Minibinder substitutions against a Marinimicrobia lipocalin-like protein

The surface covered by the binder spanned several strands and a neighboring helix of a lipocalin-like domain-containing protein from a Marinimicrobia bacterium. It combined aromatic and aliphatic side chains with a number of acidic ones. The starting design, an 80-residue minibinder, met it with three helices.

Target sequence: MRRILILSFALFLFSCEDEKEKTSDSNLVGTWNLSNMGEYENAANCSGAIDNTGWAFAQAFGMTGSLDFKTDGSGTISVTVLGMSESGQFSWSEGKNEFCVEGECIPFKVEGNTLSYDDKQDAYCEDNDGNETSQTSESSCNNAGNIWYDASCTVSEYTKQ

Starting binder sequence: KKKKKKKFFLIFFLFPKLFSQMGRVARKNPNPDQIYKNQDRFFDKLKKDSSDEISDDEIDDLKKKFDEKLDEFLKKYFKQ

Here is the predicted structure of the unmutated complex.
């Protein structure tokens, strides 16, 4: 009898806490500003030291970015490059480390005040029309008059405002 | 893939890739010709992929601004 009463009370408390947890108080809520971009040393595993030479280009070209996570599970992306500004909407959920734009979701990680996400690209050969070709090596790609892109893993880092 | 791209999608997802690629080429190979070739292909692909979301005139204007900034940056970067 006492064990049954304790179990019922705990279930009641869980139900109440679940309802309260539906309103988001997440550390994600707020504005995160683009603060670094780079490439991982190990493209295959998206790991190792980050070379942020590309961030110097981005800053010189006036690139800015922000992610504004709102309590209602929505958010706003804002970006600028060379005076060209755009914004878009994303969705997110408490407990999922991803943001979704038009049904495409991007996983991210948060460490302290830094939010980051990776963009991995396998090596490939691209023709003059922008299509991936059948060449699977740099030499065969170049001999065909096409452009070879090395494997890469690019990281974007945002810092909480 | 030949799907339409929204303007913010192009800026938010594609430009970071371009900048990272430019950084890689500049670090590994001090010859700027590959950077210019990659930039030209990027903007050609942008016209092909952007369809109705951004006009060819807007892309041409953006490319002109990009070329001017790139020339300035590469003169500074490669003179060292």
């Amino acid at each position: 009898m006492r064990r049954i009463l304790i179990l019922s009370f705990a279930l009641f408390l869980f139900s109440c806490e679940d309802e309260k947890e539906k309103t988001s108080d997440s550390n994600l809520v707020g504005t995160w500003n683009l603060s670094n971009m780079g490439e991982y040393e190990n493209a295959a595993n998206c790991s190792g030291a980050i070379d942020n030479t590309g961030w110097a280009f981005a800053q010189a070209f006036g690139m800015t970015g922000s992610l504004d996570f709102k309590t209602d599970g929505s958010g706003t992306i804002s970006v600028t490059v060379l005076g060209m500004s755009e914004s878009g909407q994303f969705s997110w959920s408490e407990g999922k480390n991803e943001f979704c734009v038009e049904g495409e979701c991007i996983p991210f990680k948060v460490e302290g005040n830094t939010l980051s996400y990776d963009d991995k690209q396998d090596a490939y050969c691209e023709d003059n029309d922008g299509n991936e070709t059948s060449q699977t090596s740099e030499s065969s790609c170049n001999n065909a008059g096409n452009i070879w892109y090395d494997a890469s893993c690019t990281v974007s880092e945002y810092t909480k405002q | 893939k030949k799907k339409k791209k929204k303007k913010f999608f192009l800026i938010f997802f594609l430009f970071p890739k371009l900048f990272s690629q430019m950084g890689r080429v500049a670090r590994k190979n001090p010859n700027p010709d590959q950077i210019y070739k990659n930039q030209d292909r990027f903007f050609d692909k942008l016209k092909k992929d952007s369809s109705d979301e951004i006009s060819d005139d807007e892309i041409d204007d953006l490319k002109k601004k990009f070329d001017e900034k790139l020339d300035e940056f590469l003169k500074k970067y490669f003179k060292q």

All structures here were modeled, and every effect on binding is a prediction drawn from them, not a measurement.

The candidate bearing Ser20→Met was predicted to stick to the target far better than the starting design. On the binder's first helix, the small serine had reached only target Glu39. Methionine kept that contact and also lay against target Met37, Gly38, Gly54 and Thr154, so its long, flexible side chain probably filled space that serine had left empty. Binder Arg27 also gained a salt bridge to target Glu39. This became the best design so far.

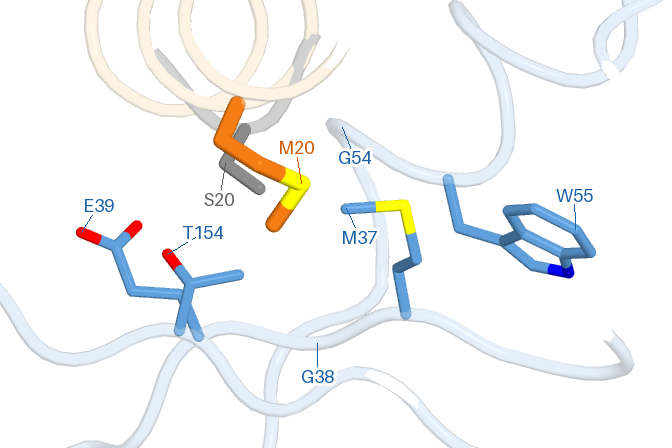
Ser20→Met, with the old side chain in gray, the new one in orange, and target Met37, Gly38, Glu39, Gly54, Trp55 and Thr154 in blue. Dashes in these pictures mark polar contacts in a single prediction; the text counts only contacts that most of the models share.

With Lys6→Gln + Phe9→Met added, the complex was expected to be less stable, and the pair was dropped. Neither first-helix position held a consistent target contact before or after. Binder Phe8 lost target Gly88 and binder Ile11 lost target Val81, but the contacts gave no direct explanation.

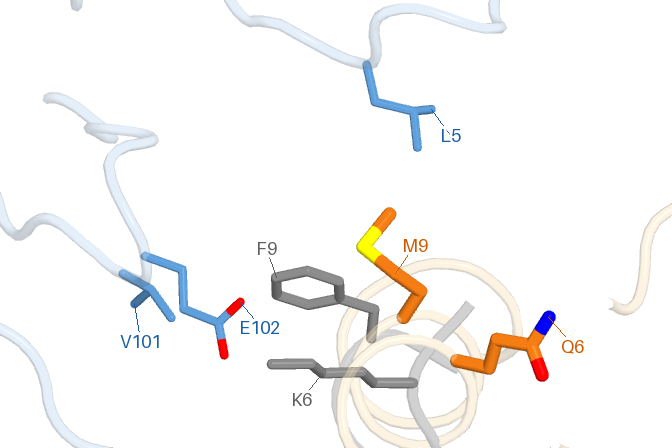
Lys6→Gln + Phe9→Met, shown with target Leu5, Val101 and Glu102.

Swapped into the best design so far, Phe8→Asn + Gly23→Asp severely impaired modeled binding. Binder Phe8 had rested on target Ile77, Glu86, Ser87, Gly88 and Val101, whereas asparagine only grazed that strand surface. Farther along the first helix, Asp23 hydrogen-bonded to target Thr53 but placed a charge against the target helix, where glycine had taken almost no room. Either change could have been costly, and neither was kept.

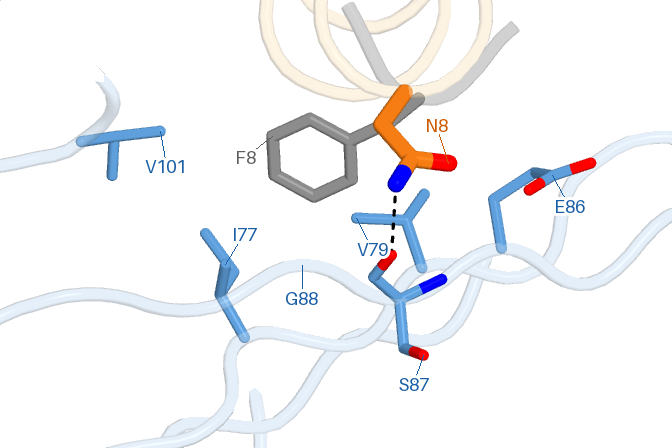
Phe8→Asn, shown with target Ile77, Val79, Glu86, Ser87, Gly88 and Val101.

When Phe9→Tyr + Lys69→Phe was introduced, predicted binding was greatly weakened. Binder Tyr9 gained a hydrogen bond to target Glu104. On the third helix, Phe69 touched target Ala60, Phe61 and Leu82, where lysine had touched only Phe61. These added contacts did not account for the decline, and the candidate was set aside.

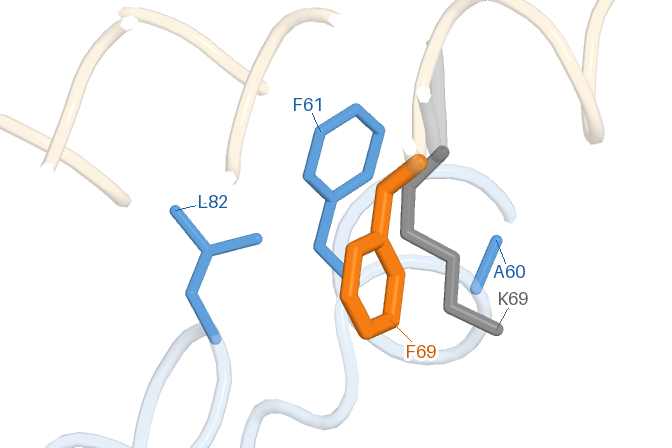
Lys69→Phe, shown with target Ala60, Phe61 and Leu82.

Given Phe12→Asp, computed binding dropped sharply. The first-helix phenylalanine had covered target Ile77 and Val79. Aspartate retained only the valine, and binder Ile11 lost target Val81. A short, charged group plausibly made a poor replacement beside these nonpolar strand residues, at least in this design, so Phe12 stayed.

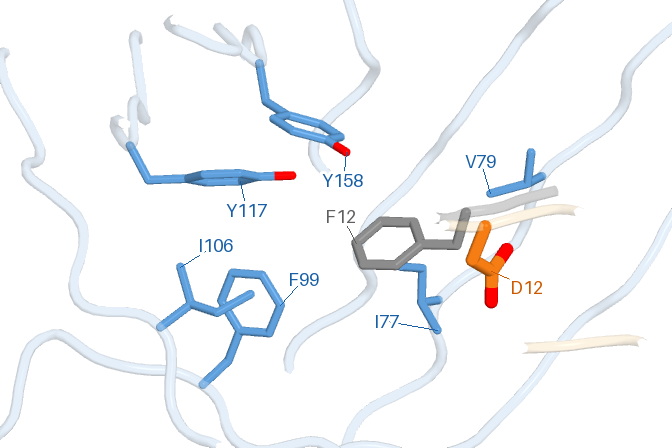
Phe12→Asp, shown with target Ile77, Val79, Phe99, Ile106, Tyr117 and Tyr158.

The next candidate carried Tyr77→Gln, and its predicted affinity worsened. Near the end of the binder's third helix, tyrosine had leaned on target Thr53, while glutamine found no lasting partner. The ring's packing surface was probably missed, and tyrosine was retained.

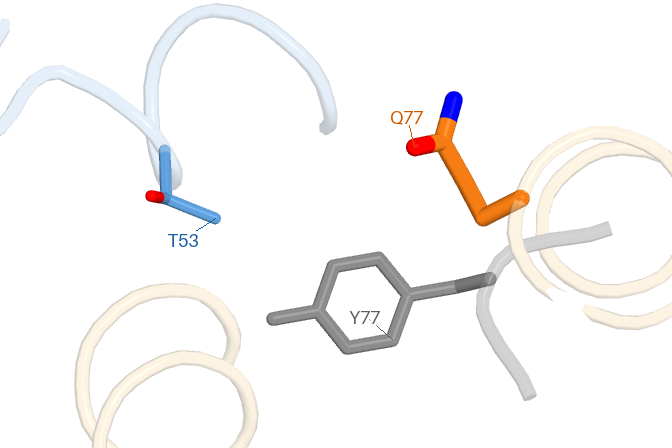
Tyr77→Gln, shown with target Thr53.

The binder bearing Ile11→Leu + Pro16→Ala was predicted to hold the target far less well than the best design so far. Binder Leu11 kept target Met84 and Glu86 but lost Val79 and Val81, and binder Ala16 only brushed target Met63, against which proline had rested. Both first-helix positions stayed nonpolar, suggesting a problem of shape, though their effects could not be separated. Both were discarded.

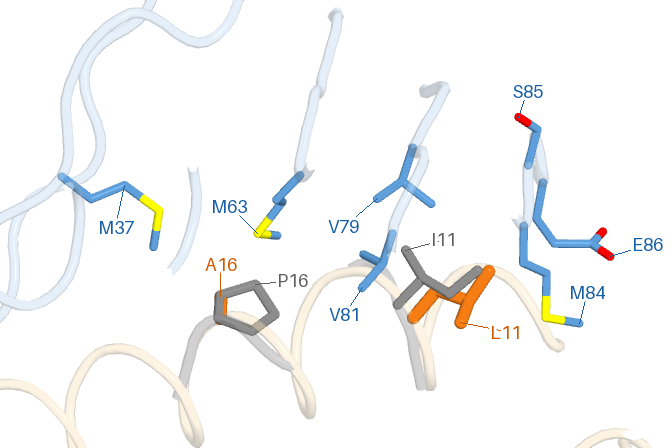
Ile11→Leu + Pro16→Ala, shown with target Met37, Met63, Val79, Val81, Met84 and Glu86.

Once the binder acquired Phe19→Val, the modeled complex was much less stable. From the middle of the first helix, the ring had reached target Phe57, Ala58, Phe61, Met63 and Val81. Valine reached only target Phe57 and Ala58, and binder Ala26 and Leu74 also came away from target Phe57. Valine appeared too small to span this hydrophobic patch between helix and strand, and it was not adopted.

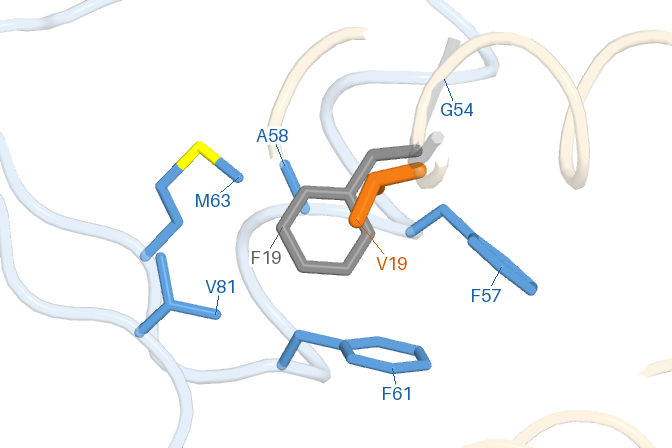
Phe19→Val, shown with target Gly54, Phe57, Ala58, Phe61, Met63 and Val81.

Placed in the best design so far, Ile11→Val + Phe66→Tyr strongly impaired predicted binding and was rejected. Binder Val11 kept the same strand partners, and third-helix Tyr66 still met target Phe61 and Leu82. Looser packing by valine or burial of the tyrosine hydroxyl might have mattered, but the unchanged partners left the cause open.

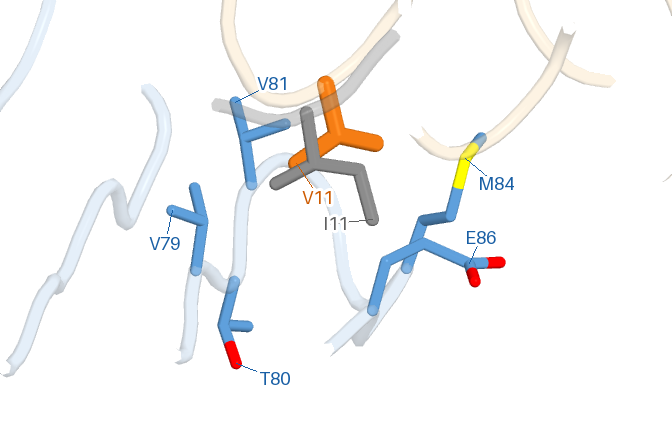
Ile11→Val, shown with target Val79, Thr80, Val81, Met84 and Glu86.

When Asn38→Glu + Lys69→Ile was introduced, computed binding improved. On the second helix, asparagine had scarcely reached target Tyr149, while the longer glutamate hydrogen-bonded to it. Binder Ile69 kept target Phe61 and added Ala60, offering an uncharged side chain to a nonpolar surface. Either could have helped, although the earlier Phe69 candidate showed that extra contact there was no guarantee. Both joined Met20 in the new best design so far.

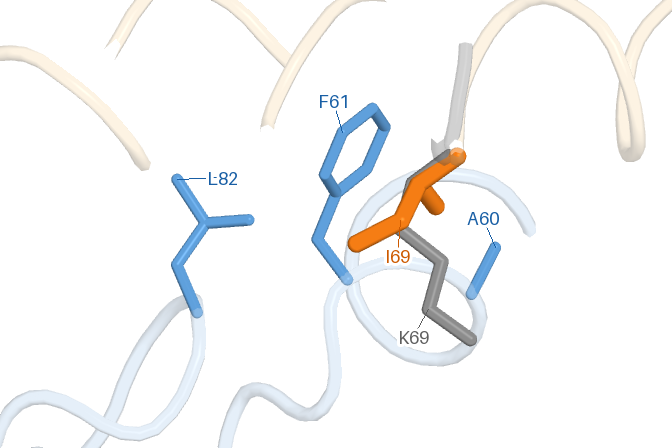
Lys69→Ile, shown with target Ala60, Phe61 and Leu82.

Given Phe12→Asp in this updated design, predicted binding stayed about level. Aspartate again kept target Val79 and lost Ile77, and binder Glu38 lost its hydrogen bond to target Tyr149. The contacts did not explain why the earlier large penalty vanished; the cost of losing the ring may have depended on the rest of the binder. The substitution was not carried forward.

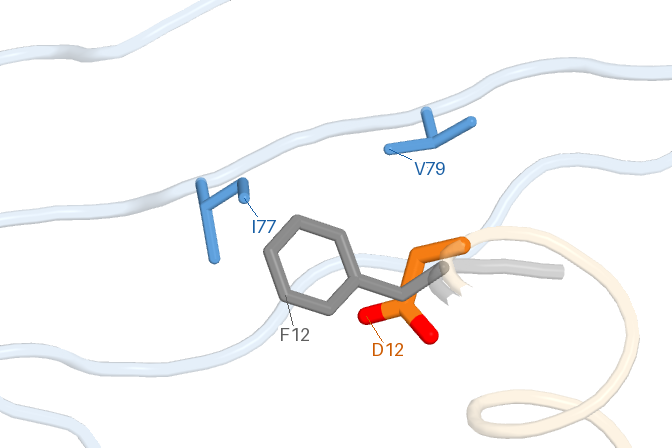
Phe12→Asp, shown with target Ile77 and Val79.

Another candidate carried Arg27→Leu, and its modeled affinity worsened. The first-helix arginine had formed salt bridges with target Glu39 and Asp51, whereas leucine simply lay against target Thr53. Nonpolar contact apparently could not replace charge pairing at this acidic spot, so arginine remained.

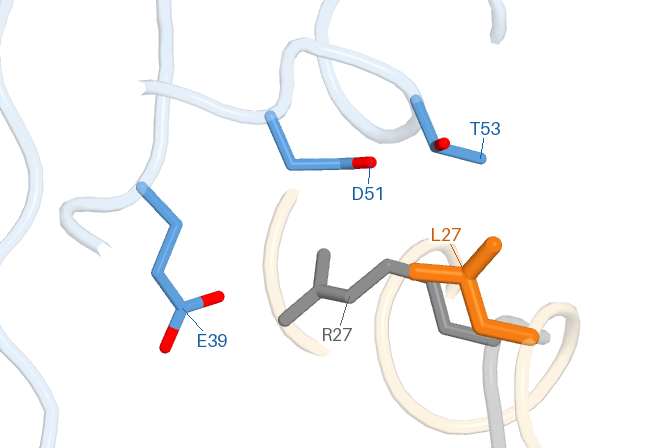
Arg27→Leu, shown with target Glu39, Asp51 and Thr53.

The binder bearing Pro16→Ala + Tyr77→Leu was expected to stick about as well as the best design so far. This time binder Ala16 maintained contact with target Met63, and position 77 exchanged target Thr53 for Phe57. Leucine, unlike the earlier glutamine, found a hydrophobic partner, which may have made the ring dispensable. The pair was not kept.

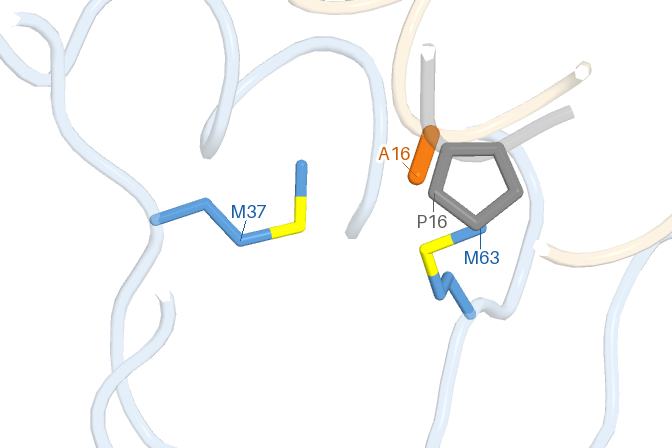
Pro16→Ala, shown with target Met37 and Met63.

With Phe12→Tyr + Phe73→Ile, the complex was predicted to be less stable. Binder Tyr12 still covered target Ile77 and Val79. On the third helix, Ile73 kept target Phe57 and Ala60 but traded Ala56 for Phe61, perhaps fitting the target helix less well than a flat ring. Neither substitution was adopted.

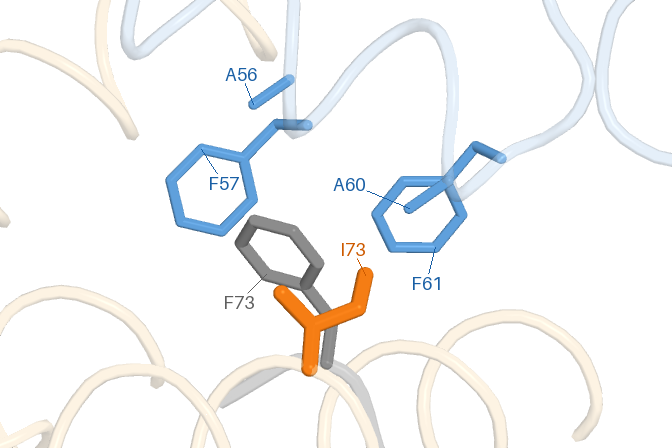
Phe73→Ile, shown with target Ala56, Phe57, Ala60 and Phe61.

Swapped in alone, Phe12→Tyr did not appreciably alter computed binding, and the best design so far stood. The ring still rested on target Ile77 and Val79, and its hydroxyl seemed to be tolerated. This pointed to Phe73→Ile as the likely source of the preceding candidate's decline.

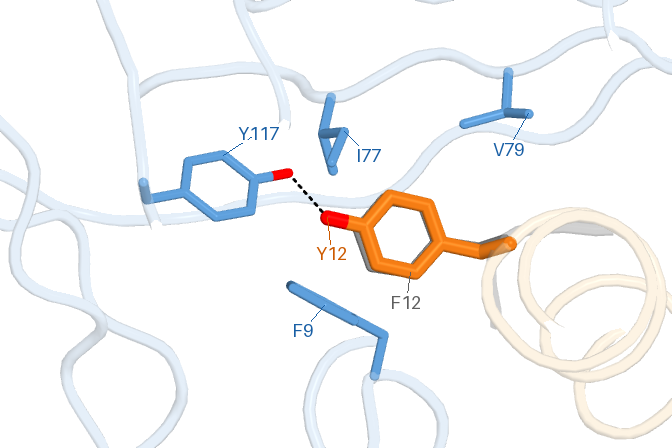
Phe12→Tyr, shown with target Phe9, Ile77, Val79 and Tyr117.

The best design overall carried Ser20→Met + Asn38→Glu + Lys69→Ile. It was predicted to bind far better than the starting design, and its interface was modeled with confidence.

Final binder sequence: KKKKKKKFFLIFFLFPKLFMQMGRVARKNPNPDQIYKEQDRFFDKLKKDSSDEISDDEIDDLKKKFDEILDEFLKKYFKQ

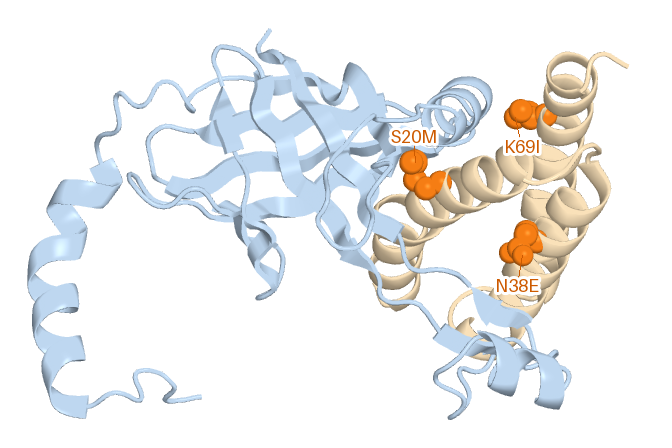
The whole final complex, with the target in pale blue, the binder in pale orange, and side chains that differ from the start as orange spheres.

The predictions favored a binder whose first helix filled the target's hydrophobic surface, with a large ring at position 19, a long nonpolar side chain such as methionine at 20, and arginine at 27 to pair with target Glu39 and Asp51. On the third helix they favored phenylalanine at 73 and a side chain able to pack at 77, such as tyrosine or possibly leucine. Support for binder Phe8, Ile11, Gly23, Glu38, Phe66 and Ile69 came only from paired substitutions and was less certain. Position 12 accepted either phenylalanine or tyrosine, while aspartate there was unreliable. The changes to avoid, by these predictions, were small side chains at 19 or 20, loss of the positive charge at 27, isoleucine at 73 and glutamine at 77.